# Shaping a minibinder against an acyl carrier protein

The target is an acyl carrier protein from Actinomycetes, possibly a single domain of it, and the binder is a helical protein of 91 residues. All structures and effects on binding here come from computation, not experiment.

Target sequence: MAVEVSADQVRDAVKAYLGRFLDDMDGMEDVDLISGGLLDSLVAVQLIDFIQNRFGVTVDDEDLEIANFDSVNRVVAFVERKRGRA

Starting design: MSEEERRRIVLERFIEAARRFVEGFDSGEPSEEELEKLADEIERYFELADDLDDSYFSDFLQMFRELREKRNFSLLRFLLEIFLINLENLQ

This is the structural model for those sequences.
């Protein structure tokens, strides 16, 4: 298997990272993080850097839309798109 | 003019400048010179708000300055858009 990191593993890593800033991430995979006011702008930008470094993907200028990062599951879908379809 | 009124005016002008940065970036391809002028205005007004002794504003301004130095205007636009959402949630 050439792909070592599953969508579930991506999800777990994203939840672990966000758990540093938010209380209990259990059951919050579809909660609106940015538009819902849970992440401030500083943490949201830090999340972009985390995604690039942890998963080896590039976030291009046109990718910088809140909808791509507004929930754990949206982040997972974004990472899968950039990784699986590169 | 009272101190409270001055701070409100500063905040209102900061918000307007931030919105112009985000909207200008989204609507077309504004020149880097125009983006730099808006960034100067934003930084000046935000520095006045930083006198409120709030560590979040201090960290935000540091990030803002780093992105300006790198000329990463798309990420700067992303930062500002989310900041505006955060401000609306605080009202």
């Amino acid at each position: 298997m050439a792909v070592e990191v599953s969508a579930d593993q991506v999800r777990d890593a994203v939840k672990a990272y966000l758990g540093r800033f938010l209380d209990d991430m259990d059951g919050m995979e579809d909660v609106d993080l940015i538009s819902g006011g849970l992440l401030d702008s500083l943490v949201a930008v830090q999340l972009i850097d985390f995604i690039q470094n942890r998963f080896g993907v590039t976030v291009d200028d046109e990718d910088l839309e809140i909808a791509n990062f507004d929930s754990v599951n949206r982040v997972v879908a974004f990472v899968e798109r950039k990784r699986g379809r590169a | 003019m009272s101190e409270e009124e001055r701070r409100r005016i500063v905040l209102e002008r900061f918000i307007e400048a931030a919105r112009r940065f985000v909207e200008g970036f989204d609507s077309g391809e504004p020149s880097e010179e125009e983006l730099e002028k808006l960034a100067d205005e934003i930084e000046r007004y935000f520095e006045l708000a930083d006198d409120l002794d709030d560590s979040y504003f201090s960290d935000f301004l540091q990030m803002f300055r780093e992105l300006r130095e790198k000329r990463n205007f798309s990420l700067l636009r992303f930062l500002l858009e989310i900041f505006l959402i955060n401000l609306e949630n605080l009202q």

The binder sits mainly on its helix 4. There, Leu75, Phe78, Leu79 and Ile82 cover a largely hydrophobic patch that includes the target's Ile34, Ala44, Val45, Ile48, Leu64, Ile66 and Phe69. At the edges, binder Ser74 hydrogen-bonds to target Asp61, and binder Asn86 to the backbone of target Leu39 and Ser41. From helix 3, Tyr56 meets the target's Asp40 and Ser41, and Met63 its Leu42 and Val45.

Each candidate makes several swaps in the binder and is compared with the parent, the best design so far.

## 1. Positions 55, 68, 82 and 86

With Ser55Gly, Arg68Val, Ile82Val and Asn86Gly, the binder is predicted to bind about as before. Val82 keeps isoleucine's contacts with the target's Ile34, Ser41, Ala44 and Ile66. Gly86 gives up asparagine's hydrogen bonds, perhaps offset by a new one from binder Asn89 to the target's Ser35 backbone. Positions 55 and 68 make no lasting contact. The starting design remains the parent.

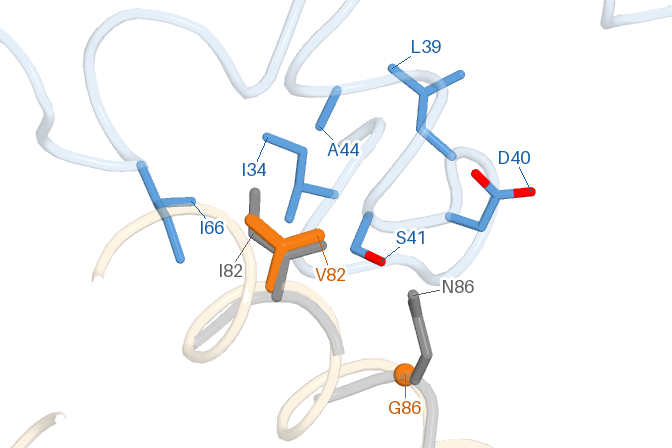
Ile82Val and Asn86Gly near the target's Leu39, Ser41 and Ala44, with old side chains gray, new ones orange and target residues blue. Here and below, any dashes link polar atoms that lie close in one sampled model; the discussion ignores those that don't recur across predictions.

## 2. Positions 56, 63, 74 and 75

If Tyr56Asn, Met63Gln, Ser74Thr and Leu75Glu are introduced, predicted binding weakens sharply. Asn56 loses touch with the target, Gln63 no longer reaches target Val45, and Thr74 lacks serine's hydrogen bond. Glu75 only grazes target Leu64, where leucine covered both it and Val45. A charge on this greasy surface is probably costly. The swaps are dropped.

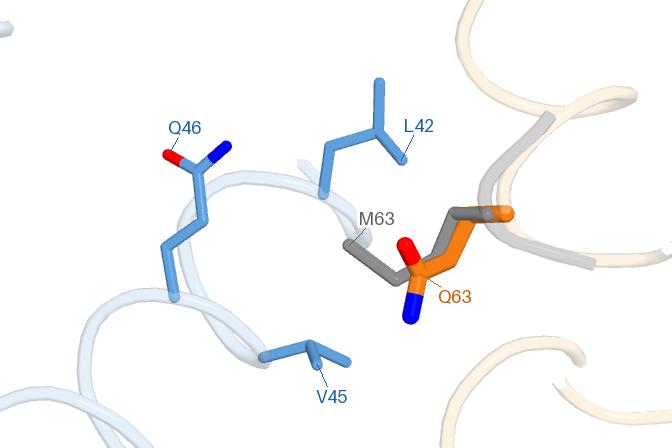
Met63Gln beside the target's Leu42, Val45 and Gln46.

## 3. Positions 79, 82 and 89

Consider Leu79Phe, Ile82Val and Asn89Leu. Relative to the parent, predicted affinity is raised. Phe79 adds the target's Leu42 to leucine's contacts with Ser41 and Val45, plausibly because the ring covers more surface. Val82 slips off target Ile66, which binder Ile85 now meets, and Leu89 only brushes the target around Ser35. Binder Arg77 also hydrogen-bonds to the target's Leu64 backbone. This candidate becomes the parent.

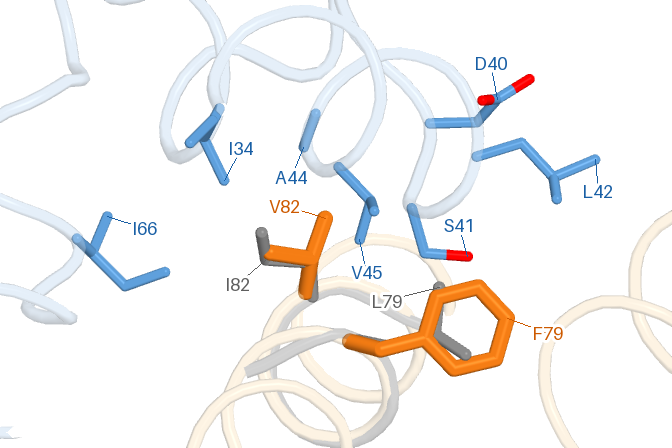
Leu79Phe and Ile82Val near the target's Ser41, Leu42, Ala44 and Val45.

## 4. Positions 55, 74, 81 and 90

With Ser55Gly, Ser74Ala, Glu81Gln and Leu90Ser, the binder is expected to bind more avidly. Ala74 rests on target Asp61 without serine's hydrogen bond. Gln81 stays on target Ile66, and shedding a negative charge may suit this acidic protein. Positions 55 and 90 lie off the interface, yet the contacts shift: binder Phe60 replaces Tyr56 on the target's Asp40 and Leu42, and binder Phe83 reaches Ser41. All four swaps carry forward.

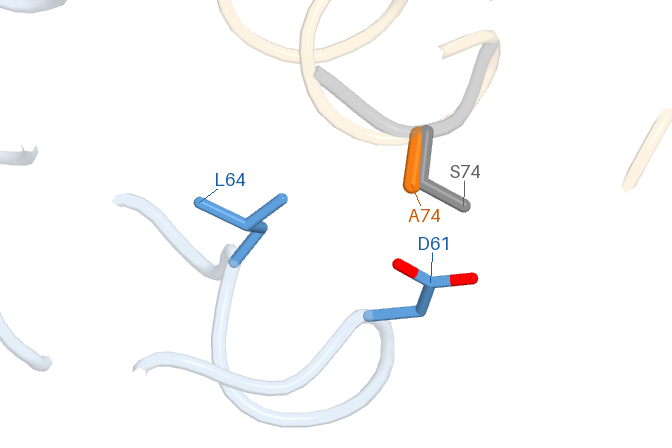
Ser74Ala beside the target's Asp61 and Leu64.

## 5. Positions 63, 79, 81 and 86

If Met63Ile, Phe79Tyr, Gln81Ile and Asn86Tyr are introduced, modelled binding weakens. The shorter Ile63 misses target Val45, while Tyr79 and Ile81 keep their predecessors' contacts. Tyr86 lies against the target's Leu39 and Asp40 but forfeits the backbone hydrogen bonds, and binder Phe78 leaves target Ala44. A looser central fit may be responsible. The parent stays.

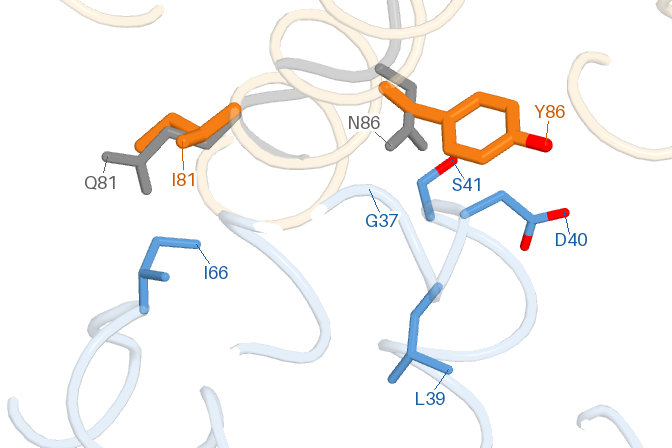
Asn86Tyr and Gln81Ile near the target's Leu39, Asp40, Ser41 and Ile66.

## 6. Positions 75, 82 and 83

Consider Leu75Met, Val82Leu and Phe83Leu. Computed affinity is lowered. Met75 extends to target Ile48, but Leu82 loses target Ala44 and Leu83 scarcely reaches Ser41. Binder Phe78 also comes away from the target's Ala44 and Phe69. Every swap is hydrophobic, so shape is the likely issue. None is kept.

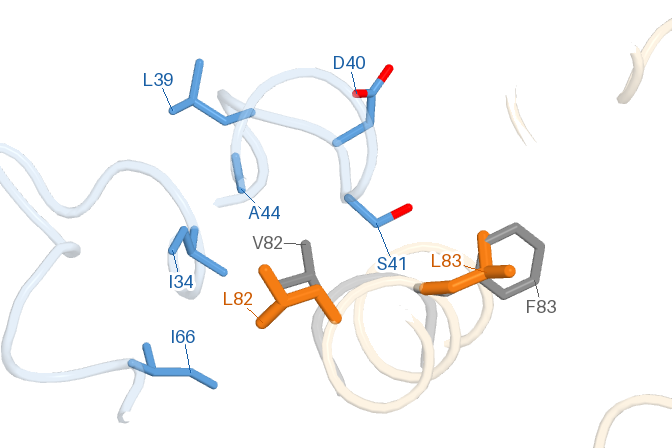
Val82Leu and Phe83Leu near the target's Ile34, Ser41 and Ala44.

## 7. Positions 75, 79 and 89

With Leu75Gln, Phe79Ile and Leu89Ile, the binder is predicted to bind far less avidly. Polar Gln75 only skims the target's Val45 and Leu64, and Ile79 loses Val45 too. New backbone hydrogen bonds to target Ser41, and Ile89's contact with target Ser35, apparently cannot repay the lost hydrophobic cover. The parent is unchanged.

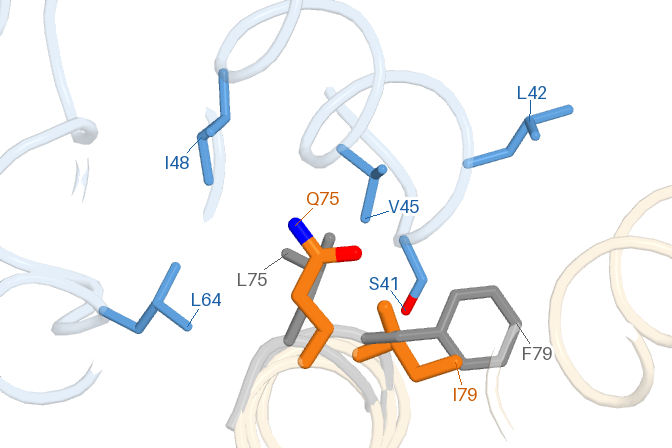
Phe79Ile and Leu75Gln near the target's Ser41, Val45 and Leu64.

## 8. Positions 59, 78 and 79

If Asp59Leu, Phe78Lys and Phe79Lys are introduced, predicted binding falls steeply. No reliable bound arrangement emerges, so the new contacts are unknown. In the parent, Asp59 hardly meets the target, whereas Phe78 nestles among its Ala44, Ile48, Leu64, Ile66 and Phe69, and Phe79 covers Val45. Lysines probably cannot shed their water to fill these sites. The candidate is set aside.

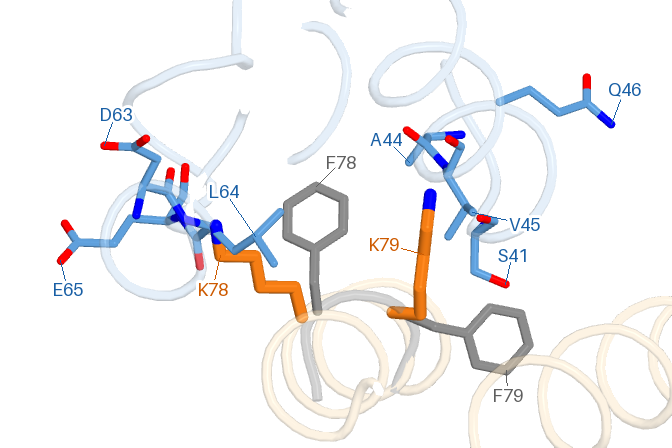
Phe78Lys and Phe79Lys laid onto the parent's pose, near the target's Ala44, Val45 and Leu64.

## 9. Positions 75, 79 and 89

Consider Leu75Met, Phe79Tyr and Leu89Ala. Expected affinity is lowered. Met75 again adds target Ile48 and Tyr79 adds target Leu42, while Ala89 loses only glancing contacts. The contacts do not explain the decline, though methionine's flexibility or tyrosine's hydroxyl could carry a cost. The parent stands.

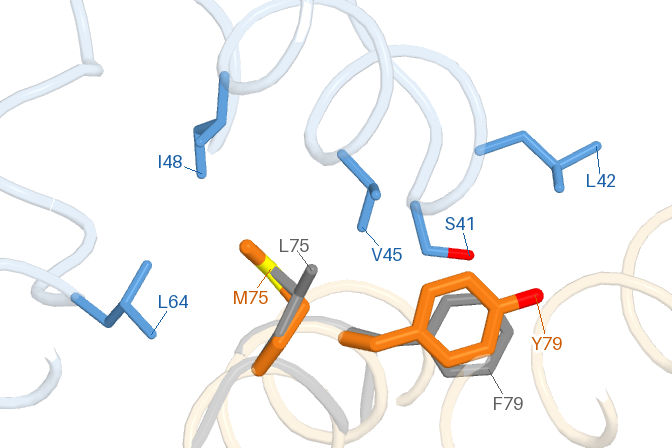
Leu75Met and Phe79Tyr near the target's Leu42, Val45, Ile48 and Leu64.

## 10. Positions 82, 85 and 86

With Val82His, Ile85Lys and Asn86Thr, the binder is modelled to bind much less avidly. His82 leaves target Ile66 and hydrogen-bonds to the Leu39 backbone, putting a bulky polar ring where valine seems to fit snugly. Lys85 rests on target Ser35 and no longer brushes Ile34 or Ile66, while Thr86 loses asparagine's contacts. These swaps are discarded.

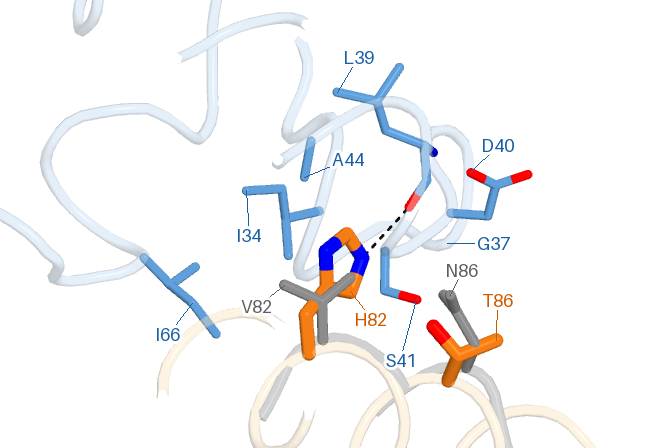
Val82His and Asn86Thr near the target's Ile34, Leu39, Asp40 and Ser41.

## 11. Positions 63, 77, 79 and 89

If Met63Glu, Arg77Glu, Phe79Glu and Leu89Asn are introduced, computed binding weakens greatly. Glu63 and Glu79 both still touch target Val45, but now set carboxylates against a nonpolar side chain. Glu77 makes no stable contact, and the added negative charge may repel the acidic target. Asn89's hydrogen bond to the target's Ser35 backbone does not rescue the candidate, and the parent stays.

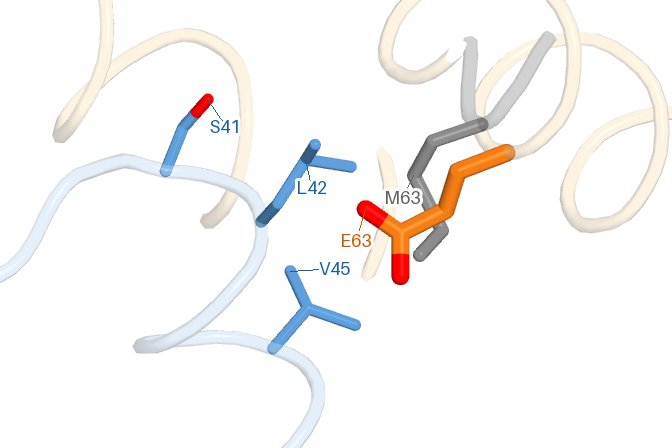
Met63Glu beside the target's Ser41, Leu42 and Val45.

## 12. Positions 49, 53 and 66

Consider Ala49Leu, Asp53Ala and Glu66Asp. Predicted affinity is raised. None of these binder positions holds a steady contact with the target before or after, so the contacts offer no explanation. Better internal packing or one less negative charge might help indirectly. This candidate is the new parent.

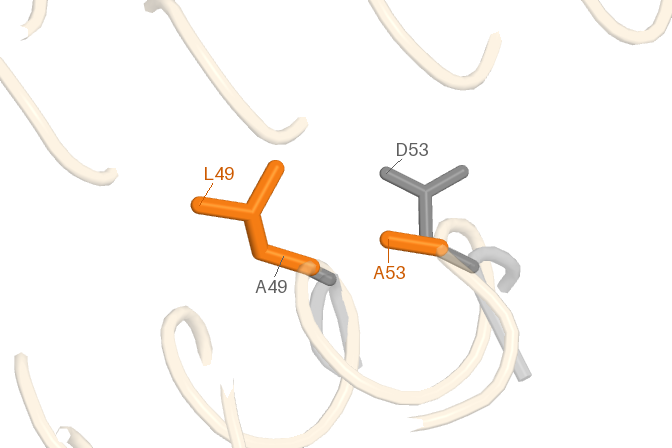
Ala49Leu and Asp53Ala, with no target residue close enough to draw.

## 13. Positions 75, 81, 83 and 85

With Leu75Met, Gln81Glu, Phe83Arg and Ile85Asp, the binder is expected to bind less avidly. Met75 reaches target Ile48 once more. Glu81 stays on target Ile66 while Asp85 nearly leaves it, placing two acids beside a hydrophobic residue, a likely penalty. Arg83 trades ring packing on target Ser41 for a backbone hydrogen bond, and binder Asn86 loses its own bonds. Nothing carries forward.

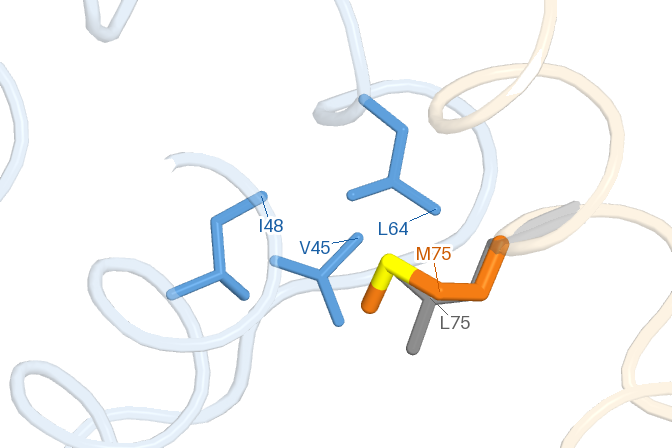
Leu75Met beside the target's Val45, Ile48 and Leu64.

## 14. Positions 60, 79 and 89

If Phe60Lys, Phe79Tyr and Leu89Ser are introduced, predicted binding weakens. Lys60 forms a salt bridge with target Asp40 but abandons Leu42, and an exposed ion pair may be worth less than that packing. Ser89 only grazes target Gly37. Tyr79 keeps the ring's contacts, although this is its third appearance in a weaker candidate. The parent is retained.

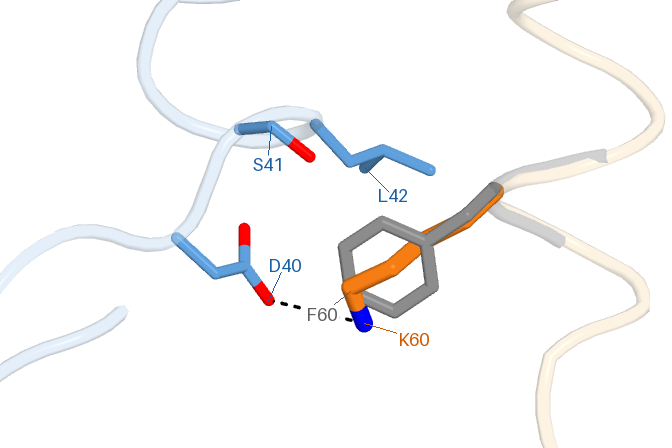
Phe60Lys beside the target's Asp40, Ser41 and Leu42.

## 15. Positions 77, 81 and 83

Consider Arg77Leu, Gln81Met and Phe83Glu. Modelled affinity is greatly lowered. Leu77 loses a faint contact with target Leu64, and Met81 only brushes Ile66. Glu83 hydrogen-bonds to target Ser41 where phenylalanine packed, while binder Asn86 loses its bond to that residue. Removing a positive charge and adding a negative one near target Asp40 may deepen the loss. The swaps are dropped.

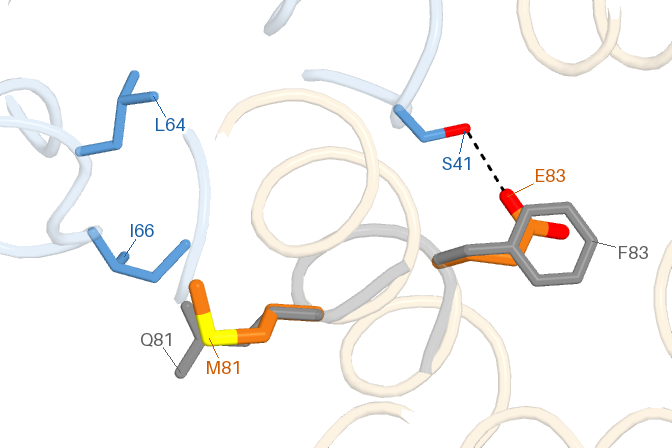
Gln81Met and Phe83Glu near the target's Ser41, Leu64 and Ile66.

## 16. Positions 9, 16 and 44

With Ile9Glu, Glu16Asp and Arg44Tyr, the binder is predicted to bind much as before. These positions on helices 1 and 2 have no lasting target contact in either version. Added negative charge seems tolerable away from the interface. The parent stays.

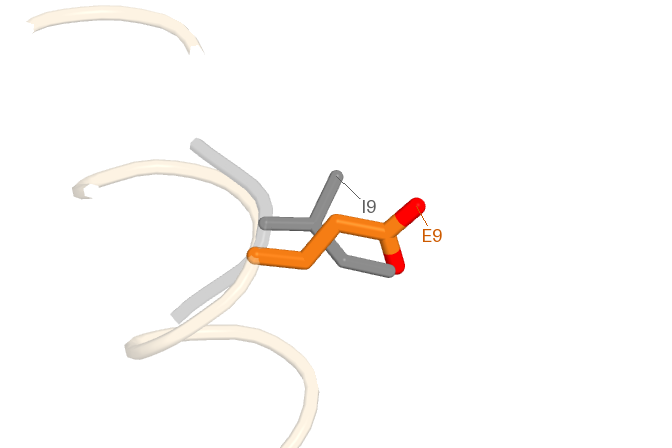
Ile9Glu, with no target residue near enough to draw.

## What this target wants

The best design is candidate 12, which combines the swaps of candidates 3, 4 and 12. It is predicted to bind far better than the start, with a confidently modelled interface.

Final design: MSEEERRRIVLERFIEAARRFVEGFDSGEPSEEELEKLADEIERYFELLDDLADGYFSDFLQMFRDLREKRNFALLRFFLQVFLINLELSQ

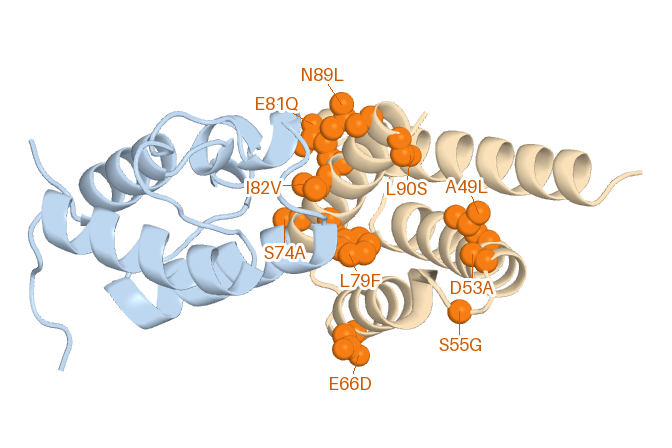
The final complex, with the target pale blue, the binder pale orange and side chains that differ from the start as orange spheres.

Because swaps came in groups, single-position preferences are inferences. The predictions favor a hydrophobic core on binder helix 4: Phe78 among the target's Ala44, Ile48, Leu64, Ile66 and Phe69, Leu75 and Phe79 over Val45, and a compact, branched Val82 beside Ile34 and Ala44. On helix 3, they favor nonpolar Phe60 and Met63 covering target Leu42.

At the rim, the favored binder has a small Ala74 against target Asp61, neutral Gln81 and nonpolar Ile85 on Ile66, and Phe83 on Ser41. Its Asn86 hydrogen-bonds to the target's backbone, although one candidate does without those bonds at no net predicted cost.

The predictions disfavor charged or polar side chains at binder positions 75, 78, 79 and 82, and added acids along the binding face. Even Met75, Tyr79 and Leu82 appear only in weaker candidates. On this target, an extra hydrogen bond or salt bridge seems a poor trade for well-fitted hydrophobic packing.